Nanobody edits at a helical surface of ClpC

The starting design is a 115-residue nanobody modelled against a mostly helical surface of ClpC, the ATP-binding subunit of the ATP-dependent Clp protease from Bacillota.

Target sequence: MKGRFTERAEKVLTIAHDEAKRMGHQVVGTEHILLGLIQEGEGIAAQALKGMGLDLEKIRSQVEQIAGVGQPSNGEVALTPRVKRVLELANEEAHRQDVNYIGTEHLLLGLIMEGEGIAARILANLNVSPEKVWNKSSNF

Starting binder: EVQLVESGGGLVQAGESLRLSCAASGSISTDAPAGWYRQPPGKQREGVAAIPVSGAKLYAESVKGRFAISKANAKNTVYLQMNSLRPEDTAVYYCKVFQDGESYWGQGTQVTVSS

Predicted structure:
Amino acid sequence: MKGRFTERAEKVLTIAHDEAKRMGHQVVGTEHILLGLIQEGEGIAAQALKGMGLDLEKIRSQVEQIAGVGQPSNGEVALTPRVKRVLELANEEAHRQDVNYIGTEHLLLGLIMEGEGIAARILANLNVSPEKVWNKSSNF
Amino acid sequence: EVQLVESGGGLVQAGESLRLSCAASGSISTDAPAGWYRQPPGKQREGVAAIPVSGAKLYAESVKGRFAISKANAKNTVYLQMNSLRPEDTAVYYCKVFQDGESYWGQGTQVTVSS
Repeated sequence: MKGRFTERAEKVLTIAHDEAKRMGHQVVGTEHILLGLIQEGEGIAAQALKGMGLDLEKIRSQVEQIAGVGQPSNGEVALTPRVKRVLELANEEAHRQDVNYIGTEHLLLGLIMEGEGIAARILANLNVSPEKVWNKSSNF
Repeated sequence: EVQLVESGGGLVQAGESLRLSCAASGSISTDAPAGWYRQPPGKQREGVAAIPVSGAKLYAESVKGRFAISKANAKNTVYLQMNSLRPEDTAVYYCKVFQDGESYWGQGTQVTVSS
């Protein structure tokens, strides 16, 4: 990891972990990163997602429908290999933009540049084009 | 370590086509993200087209319908077919591949479109 996460990006990752635990999921998947992005609420990624008609309720409903809800756990949850790739792609995007930080916009671009997993399925179900997100996010 | 070499740029008239090639020195993973970026005169580098891990093809709005990105994994090559070129497409074009946690960039190829 070449850059440092911004405070908002760190909050996104913390929310993602907390949501996985709350839902009784054993891992942090791309769906939890997407939840974190919208639930953080104020960063560039949240503004982009909201501008495309998404909100926390729509995304949470999709996560729960696809991945289920169990009992909250106190266990540690690990990042999936797909999420680790998303973080690598986010760091690469920050480097491409010649900045030394990883912001929420870079996390969102990382999701798009990975392009698979439950987050991609949720975006498709909610009629959000990865291309439109890429265009809206790649020039910050 | 992968080295990328772009080719296929040049001077063309508006409405003509060019095909850019980006040959890699080493093997590229089948799912390695790749893209084309351009730097117009006096402007910042901007995205033109990308292939994420998923294999989807993403285009800037200004080029959609005119440009086509593709990968030939057996040839370690990324292509950009550019049709119906306009003067505003004039730029240095760079290819990028992300693999094994590292970004690899070509040195760029000049495309100039005249009236």

All structures and binding outcomes here are computed predictions, not measurements. Numbering is sequential along each chain rather than by an antibody scheme, and residues belong to the binder unless marked as the target's.

In CDR2, Ala50, Pro52 and Leu58 together cover target Met113 and Trp134, while Val53 and Ser54 pair backbone to backbone with target Met113 and Glu114. CDR3 meets target Glu92 through Lys96, Phe98 and Ser103, and CDR1 Asp31 forms a salt bridge with target Arg85. Framework Tyr37 and Trp105 rest against target Arg96, and Lys64 pairs with target Glu131.

Trial 1 makes p.Leu58Met and p.Tyr59Phe, and the prediction is a large impairment of binding. Met58 keeps the leucine's contacts with target Pro130, Glu131 and Trp134 and adds target Ile112, while Phe59 retains the backbone hydrogen bonds to target Glu131 and Asn135. These contacts do not explain the loss.

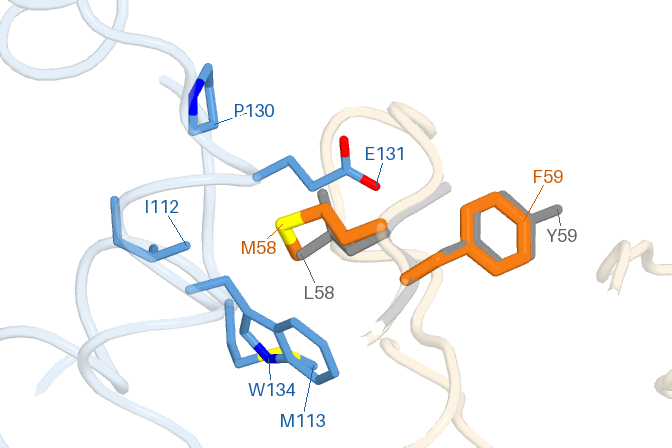
The p.Leu58Met and p.Tyr59Phe edits near target Ile112, Pro130, Glu131 and Trp134, with old side chains gray, new ones orange and target residues blue. Each close-up shows one of several predicted models, with close polar atoms joined by dashes; a bond that most other predictions lack is treated as absent in the text.

In trial 2, the variant with p.Asp31Pro, p.Leu58Tyr, p.Tyr59Ser and p.Ser103Arg has an estimated affinity far below that of the parent, the best design so far. The replaced residues engage widely spread target sites, including Arg85, Trp134 and Glu92. No reliable binding pose emerges, and no single edit can be blamed.

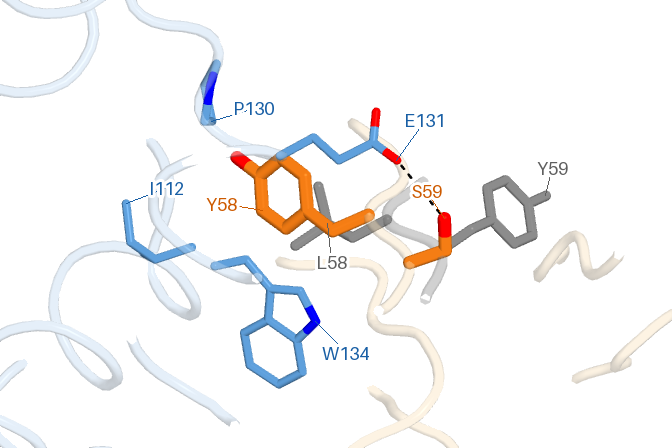
The p.Leu58Tyr and p.Tyr59Ser edits near target Pro130, Glu131 and Trp134.

In trial 3, p.Ser54Asp and p.Ser103Asp sharply reduce predicted target engagement. The parent's serines hydrogen-bond with target Glu114 and Glu92, respectively. The variant's placement is uncertain, but adding negative charge beside these glutamates plausibly causes repulsion.

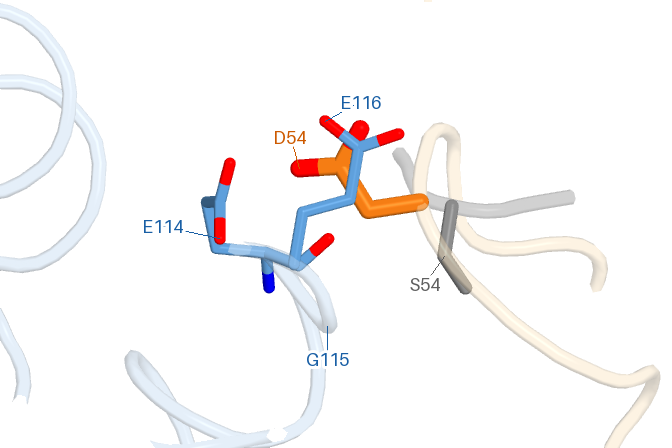
The p.Ser54Asp edit, overlaid on the parent's pose, with target Glu114, Gly115 and Glu116.

With p.Phe98Leu and p.Gly101Ala in trial 4, the binder is predicted to rank far below the parent. Phe98 lies against target Leu89 and Glu92, whereas Gly101 has no steady partner. Losing the ring or restricting the loop could matter, but the variant gives no dependable pose to check.

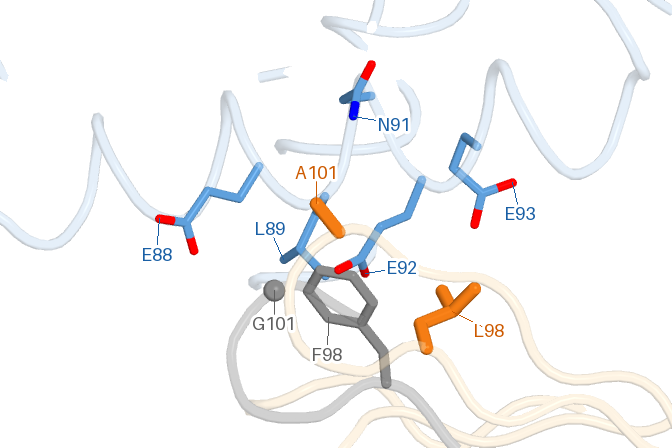
The p.Phe98Leu and p.Gly101Ala edits near target Glu88, Leu89 and Glu92.

Trial 5 makes p.Asp31Thr and p.Glu102Arg, a predicted improvement. The salt bridge to target Arg85 disappears, and neither new residue touches the target steadily, so direct contacts do not account for the gain. A less negative binder may suit this glutamate-rich surface. Both edits are carried forward.

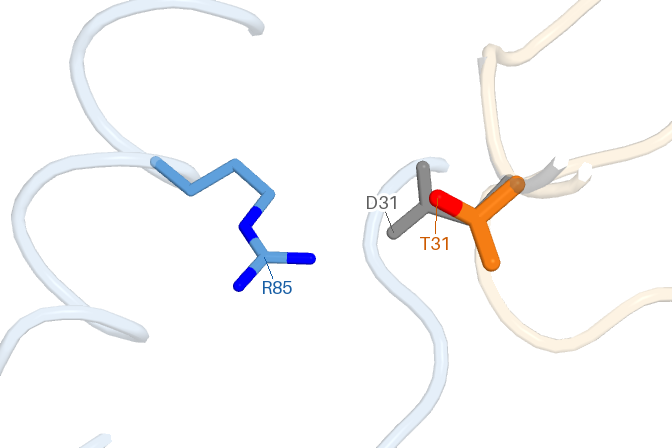
The p.Asp31Thr edit beside target Arg85.

In trial 6, the variant with p.Pro52Phe, p.Ser54Phe, p.Leu58Ala and p.Tyr59Gly has a much lower estimated affinity than the new parent. It cannot be placed with confidence. Two rings may crowd target Met113 to Gly115, where small residues sat, while alanine probably cannot replace the leucine's packing against target Trp134.

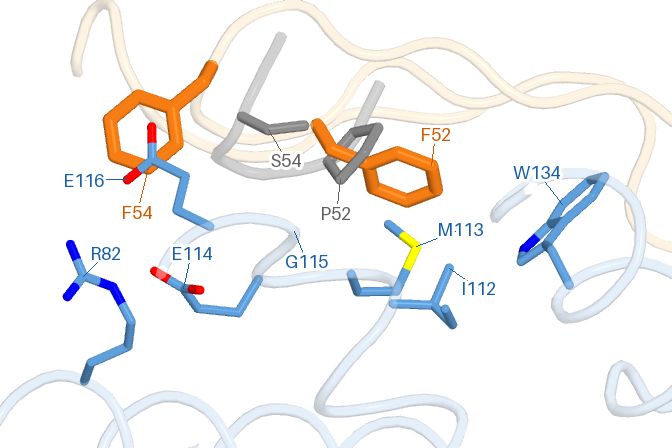
The p.Ser54Phe and p.Pro52Phe edits, overlaid on the parent's pose, with target Met113 to Glu116.

In trial 7, p.Ser54Arg and p.Phe98Tyr greatly reduce modelled engagement. In the parent, Ser54 fits against target Gly115, and Phe98 spans target Glu88, Leu89 and Glu92. The long arginine or the added hydroxyl may fit poorly, although the new contacts are unresolved.

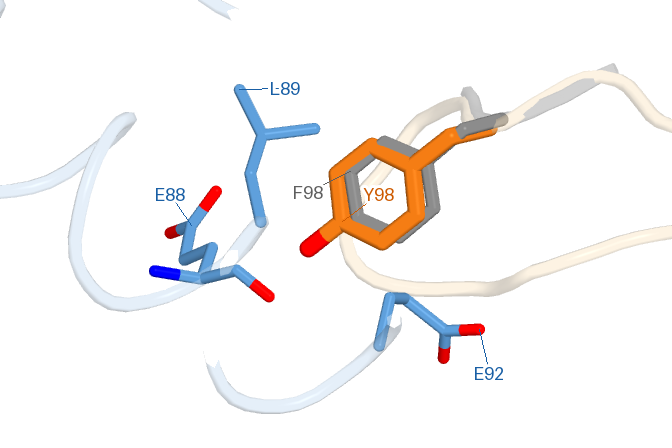
The p.Phe98Tyr edit near target Glu88, Leu89 and Glu92.

With p.Ser54Thr and p.Phe98Met in trial 8, the binder is expected to rank far below the parent. The same two sites are affected, again without a trustworthy pose. Threonine's branch might disturb backbone pairing with target Glu114, or flexible methionine might replace the flat ring poorly.

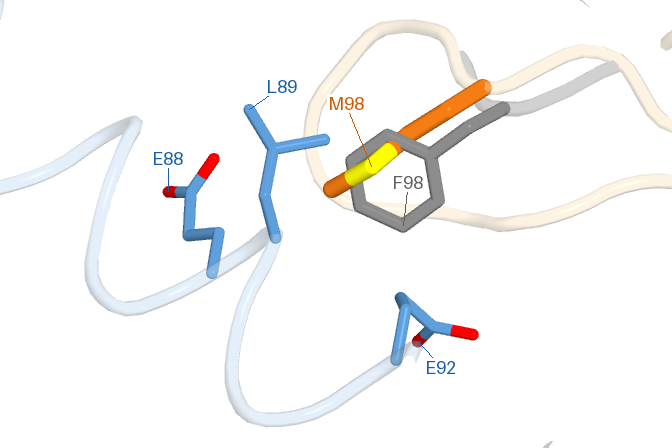
The p.Phe98Met edit near target Glu88, Leu89 and Glu92.

Trial 9 makes p.Ala50Trp, p.Pro52Val, p.Ser54Gln and p.Ser103Asn, with little predicted change in binding. Trp50 adds a hydrogen bond to the backbone of target Met113, Val52 reaches target Gly115, and the framework gains bonds to target Glu93 and Gln97. However, Gln54 shifts to target Glu116, the CDR2 backbone pairing is lost, and Asn103 touches target Glu92 without the serine's bond. Gains and losses may cancel, and the parent stays.

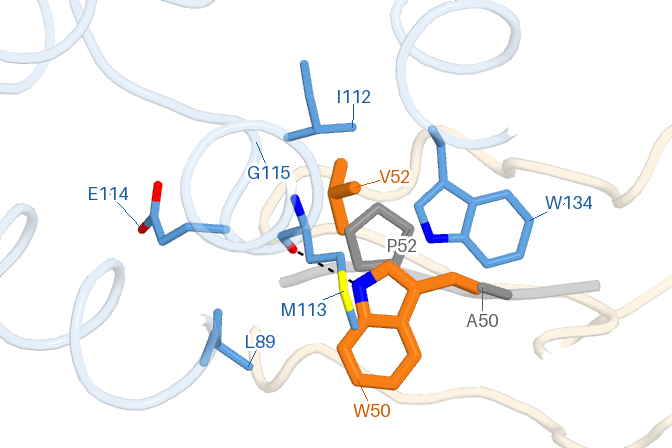
The p.Ala50Trp and p.Pro52Val edits near target Met113, Gly115 and Trp134.

In trial 10, the variant with p.Pro52Thr and p.Val53Ser has a lower estimated affinity than the parent. Both positions keep their contacts along target Met113 and Glu114. Neighboring Ser54, however, trades its backbone bond with target Glu114 and its packing against target Gly115 for a hydrogen bond to that glycine's backbone, possibly a poor exchange.

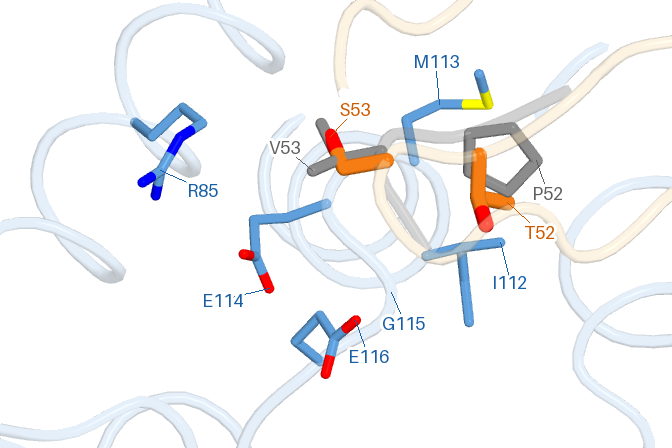
The p.Val53Ser and p.Pro52Thr edits near target Met113, Glu114 and Gly115.

In trial 11, p.Ser54Arg and p.Leu58Arg strongly reduce predicted engagement. No clear pose is found. Leu58 normally lies against target Pro130 and Trp134, nonpolar partners that may suit a charged side chain poorly despite nearby target Glu131. Arg54 could also crowd the target loop at Gly115.

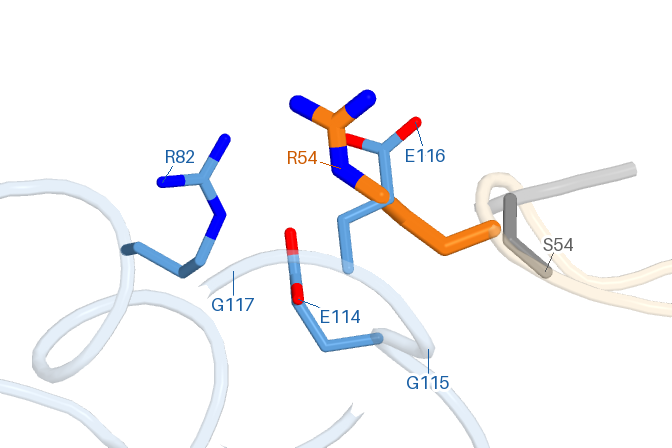
The p.Ser54Arg edit, overlaid on the parent's pose, with target Glu114 to Gly117.

With p.Pro33Val and p.Lys96Asn in trial 12, the binder is predicted to rank above the parent. Lys96 puts a positive charge close to target Arg96, whereas neutral Asn96 hydrogen-bonds to that arginine, as Tyr37 now does too. Val33, like the proline, only grazes the target. Relief of repulsion is a plausible cause, though the edits are not separated. Both are carried forward.

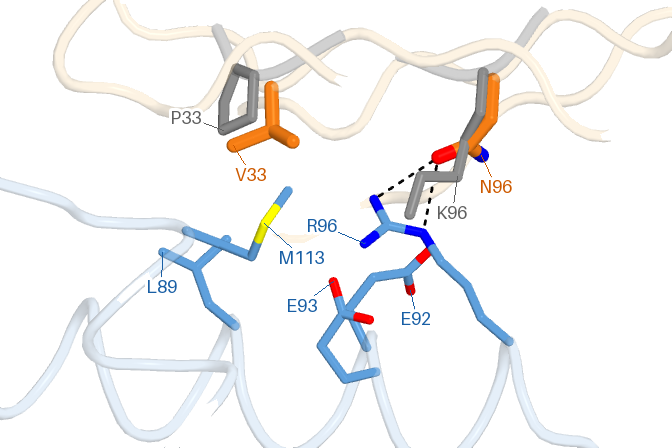
The p.Lys96Asn and p.Pro33Val edits near target Leu89, Arg96 and Met113.

Trial 13 makes p.Pro52Thr, p.Val53Ser, p.Phe98Asn and p.Ser103Ala, a computed improvement. Thr52 stays on target Met113, while Ser53 now hydrogen-bonds to target Arg85 and touches target Leu89. Asn98 gives up some of the ring's packing but bonds to target Glu93, and Ala103 exchanges the serine's bond to target Glu92 for packing against target His95 and Arg96. Thr31 gains a backbone bond to target Arg85, while Ser54 loses its pairing with target Glu114. The two CDR2 edits were unfavorable in trial 10, so either their effect depends on context or the CDR3 edits outweigh them. All four are carried forward.

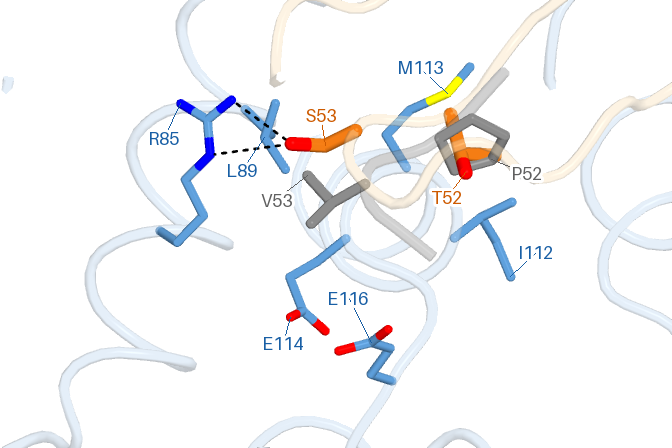
The p.Val53Ser and p.Pro52Thr edits near target Arg85, Leu89 and Met113.

In trial 14, the variant with p.Thr52Pro and p.Arg102Gln has an estimated affinity close to the parent's. Proline contacts target Met113 just as threonine does, and either residue at 102 only brushes target Glu92. Both changes appear tolerated, but neither is kept.

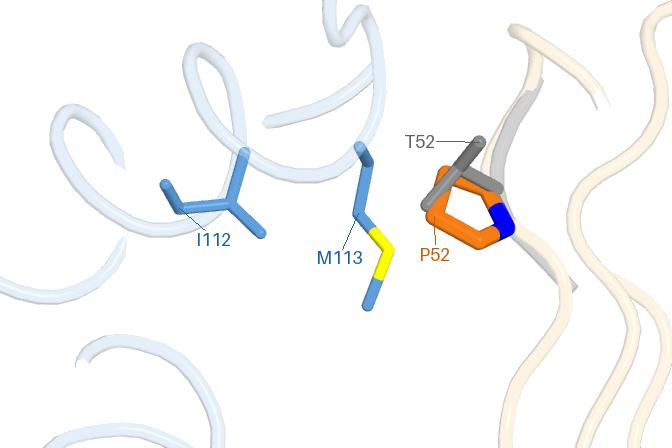
The p.Thr52Pro edit beside target Ile112 and Met113.

In trial 15, p.Val33Leu and p.Ala103Asn greatly reduce modelled engagement. Leu33 reaches target Leu89 as well as Met113, but Ser53 loses its hold on target Arg85 and Leu89. Asn103 scarcely meets target His95 and Arg96, and Asn96 switches from packing to hydrogen bonding with that arginine. The larger side chains may upset a close fit.

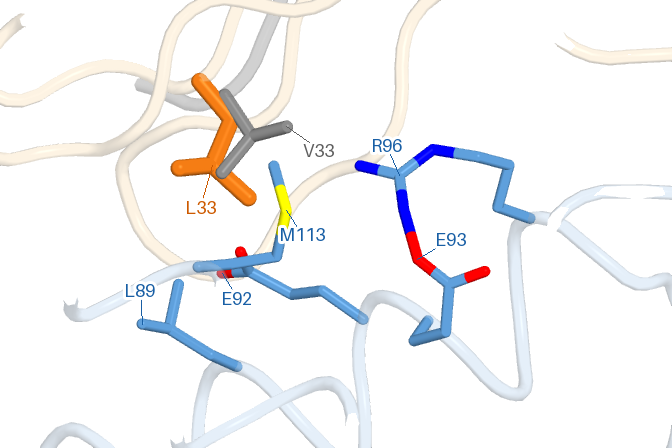
The p.Val33Leu edit near target Leu89 and Met113.

With p.Thr31Asn and p.Arg102Gln in trial 16, the binder is expected to rank far below the parent. Asn31 keeps the backbone bond to target Arg85 but lacks the threonine's side-chain bond, and Ser53 again releases target Arg85 and Leu89. Gln102 has no steady contact. Because it appeared tolerated in trial 14, position 31 is the likelier cause, though it is not tested alone.

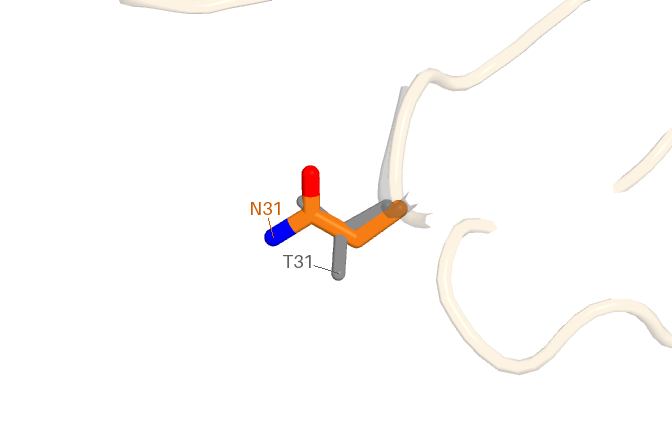
The p.Thr31Asn edit, with the parent overlaid on the new pose and no target residue near enough to draw.

Trial 17 makes p.Thr31Ser, p.Ser53Pro, p.Ser54Gly and p.Ala103Leu, a large predicted impairment. Positions 31 and 53 lose their side-chain bonds to target Arg85. Pro53, which has no backbone amide hydrogen, touches target Met113 without bonding to it, and Gly54 hardly reaches target Glu116. Leu103 keeps the alanine's partners, but the backbone bonds from Asp100 and Gly101 to target Glu92 disappear. Any of these losses could contribute.

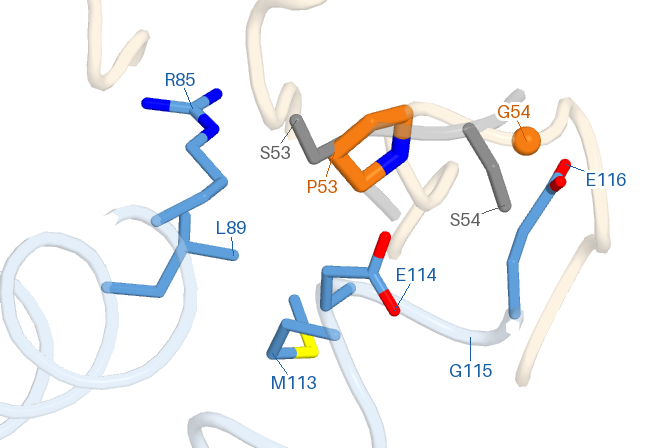
The p.Ser53Pro and p.Ser54Gly edits near target Arg85, Met113 and Glu116.

In trial 18, the variant with p.Ser53Lys, p.Ser54Tyr, p.Leu58Phe and p.Tyr59Asn has a far lower estimated affinity than the parent. Phe58 extends its packing to target Ile112 and Met113, and Asn59 preserves the backbone bonds. Lys53 and Tyr54, however, lose all the serines' steady contacts, including those with target Arg85, Met113 and Glu116, which may outweigh the added packing.

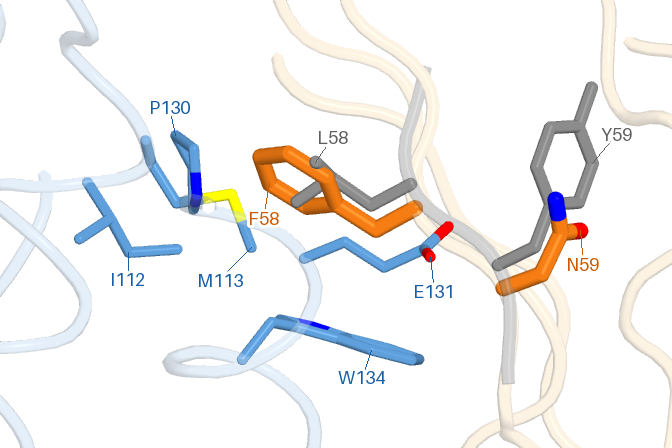
The p.Leu58Phe and p.Tyr59Asn edits near target Ile112, Met113, Glu131 and Trp134.

The best design overall comes from trial 13. It carries p.Asp31Thr, p.Pro33Val, p.Pro52Thr, p.Val53Ser, p.Lys96Asn, p.Phe98Asn, p.Glu102Arg and p.Ser103Ala. Its interface is confidently modelled, and its predicted binding is far better than that of the start.

Final binder: EVQLVESGGGLVQAGESLRLSCAASGSISTTAVAGWYRQPPGKQREGVAAITSSGAKLYAESVKGRFAISKANAKNTVYLQMNSLRPEDTAVYYCNVNQDGRAYWGQGTQVTVSS

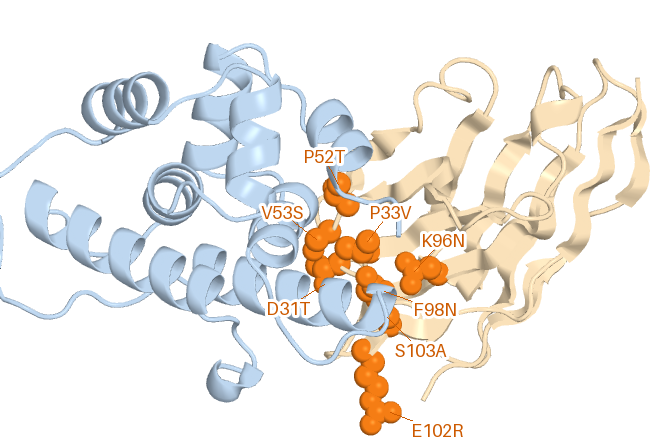
The final complex, with the target pale blue, the binder pale orange and side chains that differ from the start as orange spheres.

The predictions favor compact, neutral side chains facing the target's charged helix from Arg85 to Arg96. Hydroxyl groups at binder positions 31 and 53 hold target Arg85, Asn98 bonds to target Glu93, and the CDR3 backbone engages target Glu92. Tyr37, Asn96, Ala103 and Trp105 surround target Arg96 without adding a like charge. Val33 and threonine or proline at 52 suit target Met113, while Ala50 and Leu58 cover target Trp134. The Tyr59 backbone and the Lys64 charge secure target Glu131.

The predictions disfavor acidic residues at 54 and 103 near the target's glutamates, lysine at 96, and proline or lysine at 53. They also favor keeping Leu58 and Ser54: every variant replacing the leucine fares far worse, as does every variant replacing the serine except the one with glutamine. Because edits always came in groups, these preferences are inferences. Overall, the favored binder preserves its nonpolar packing on target Met113 and Trp134 and avoids added bulk that costs its hydrogen bonds to target Arg85.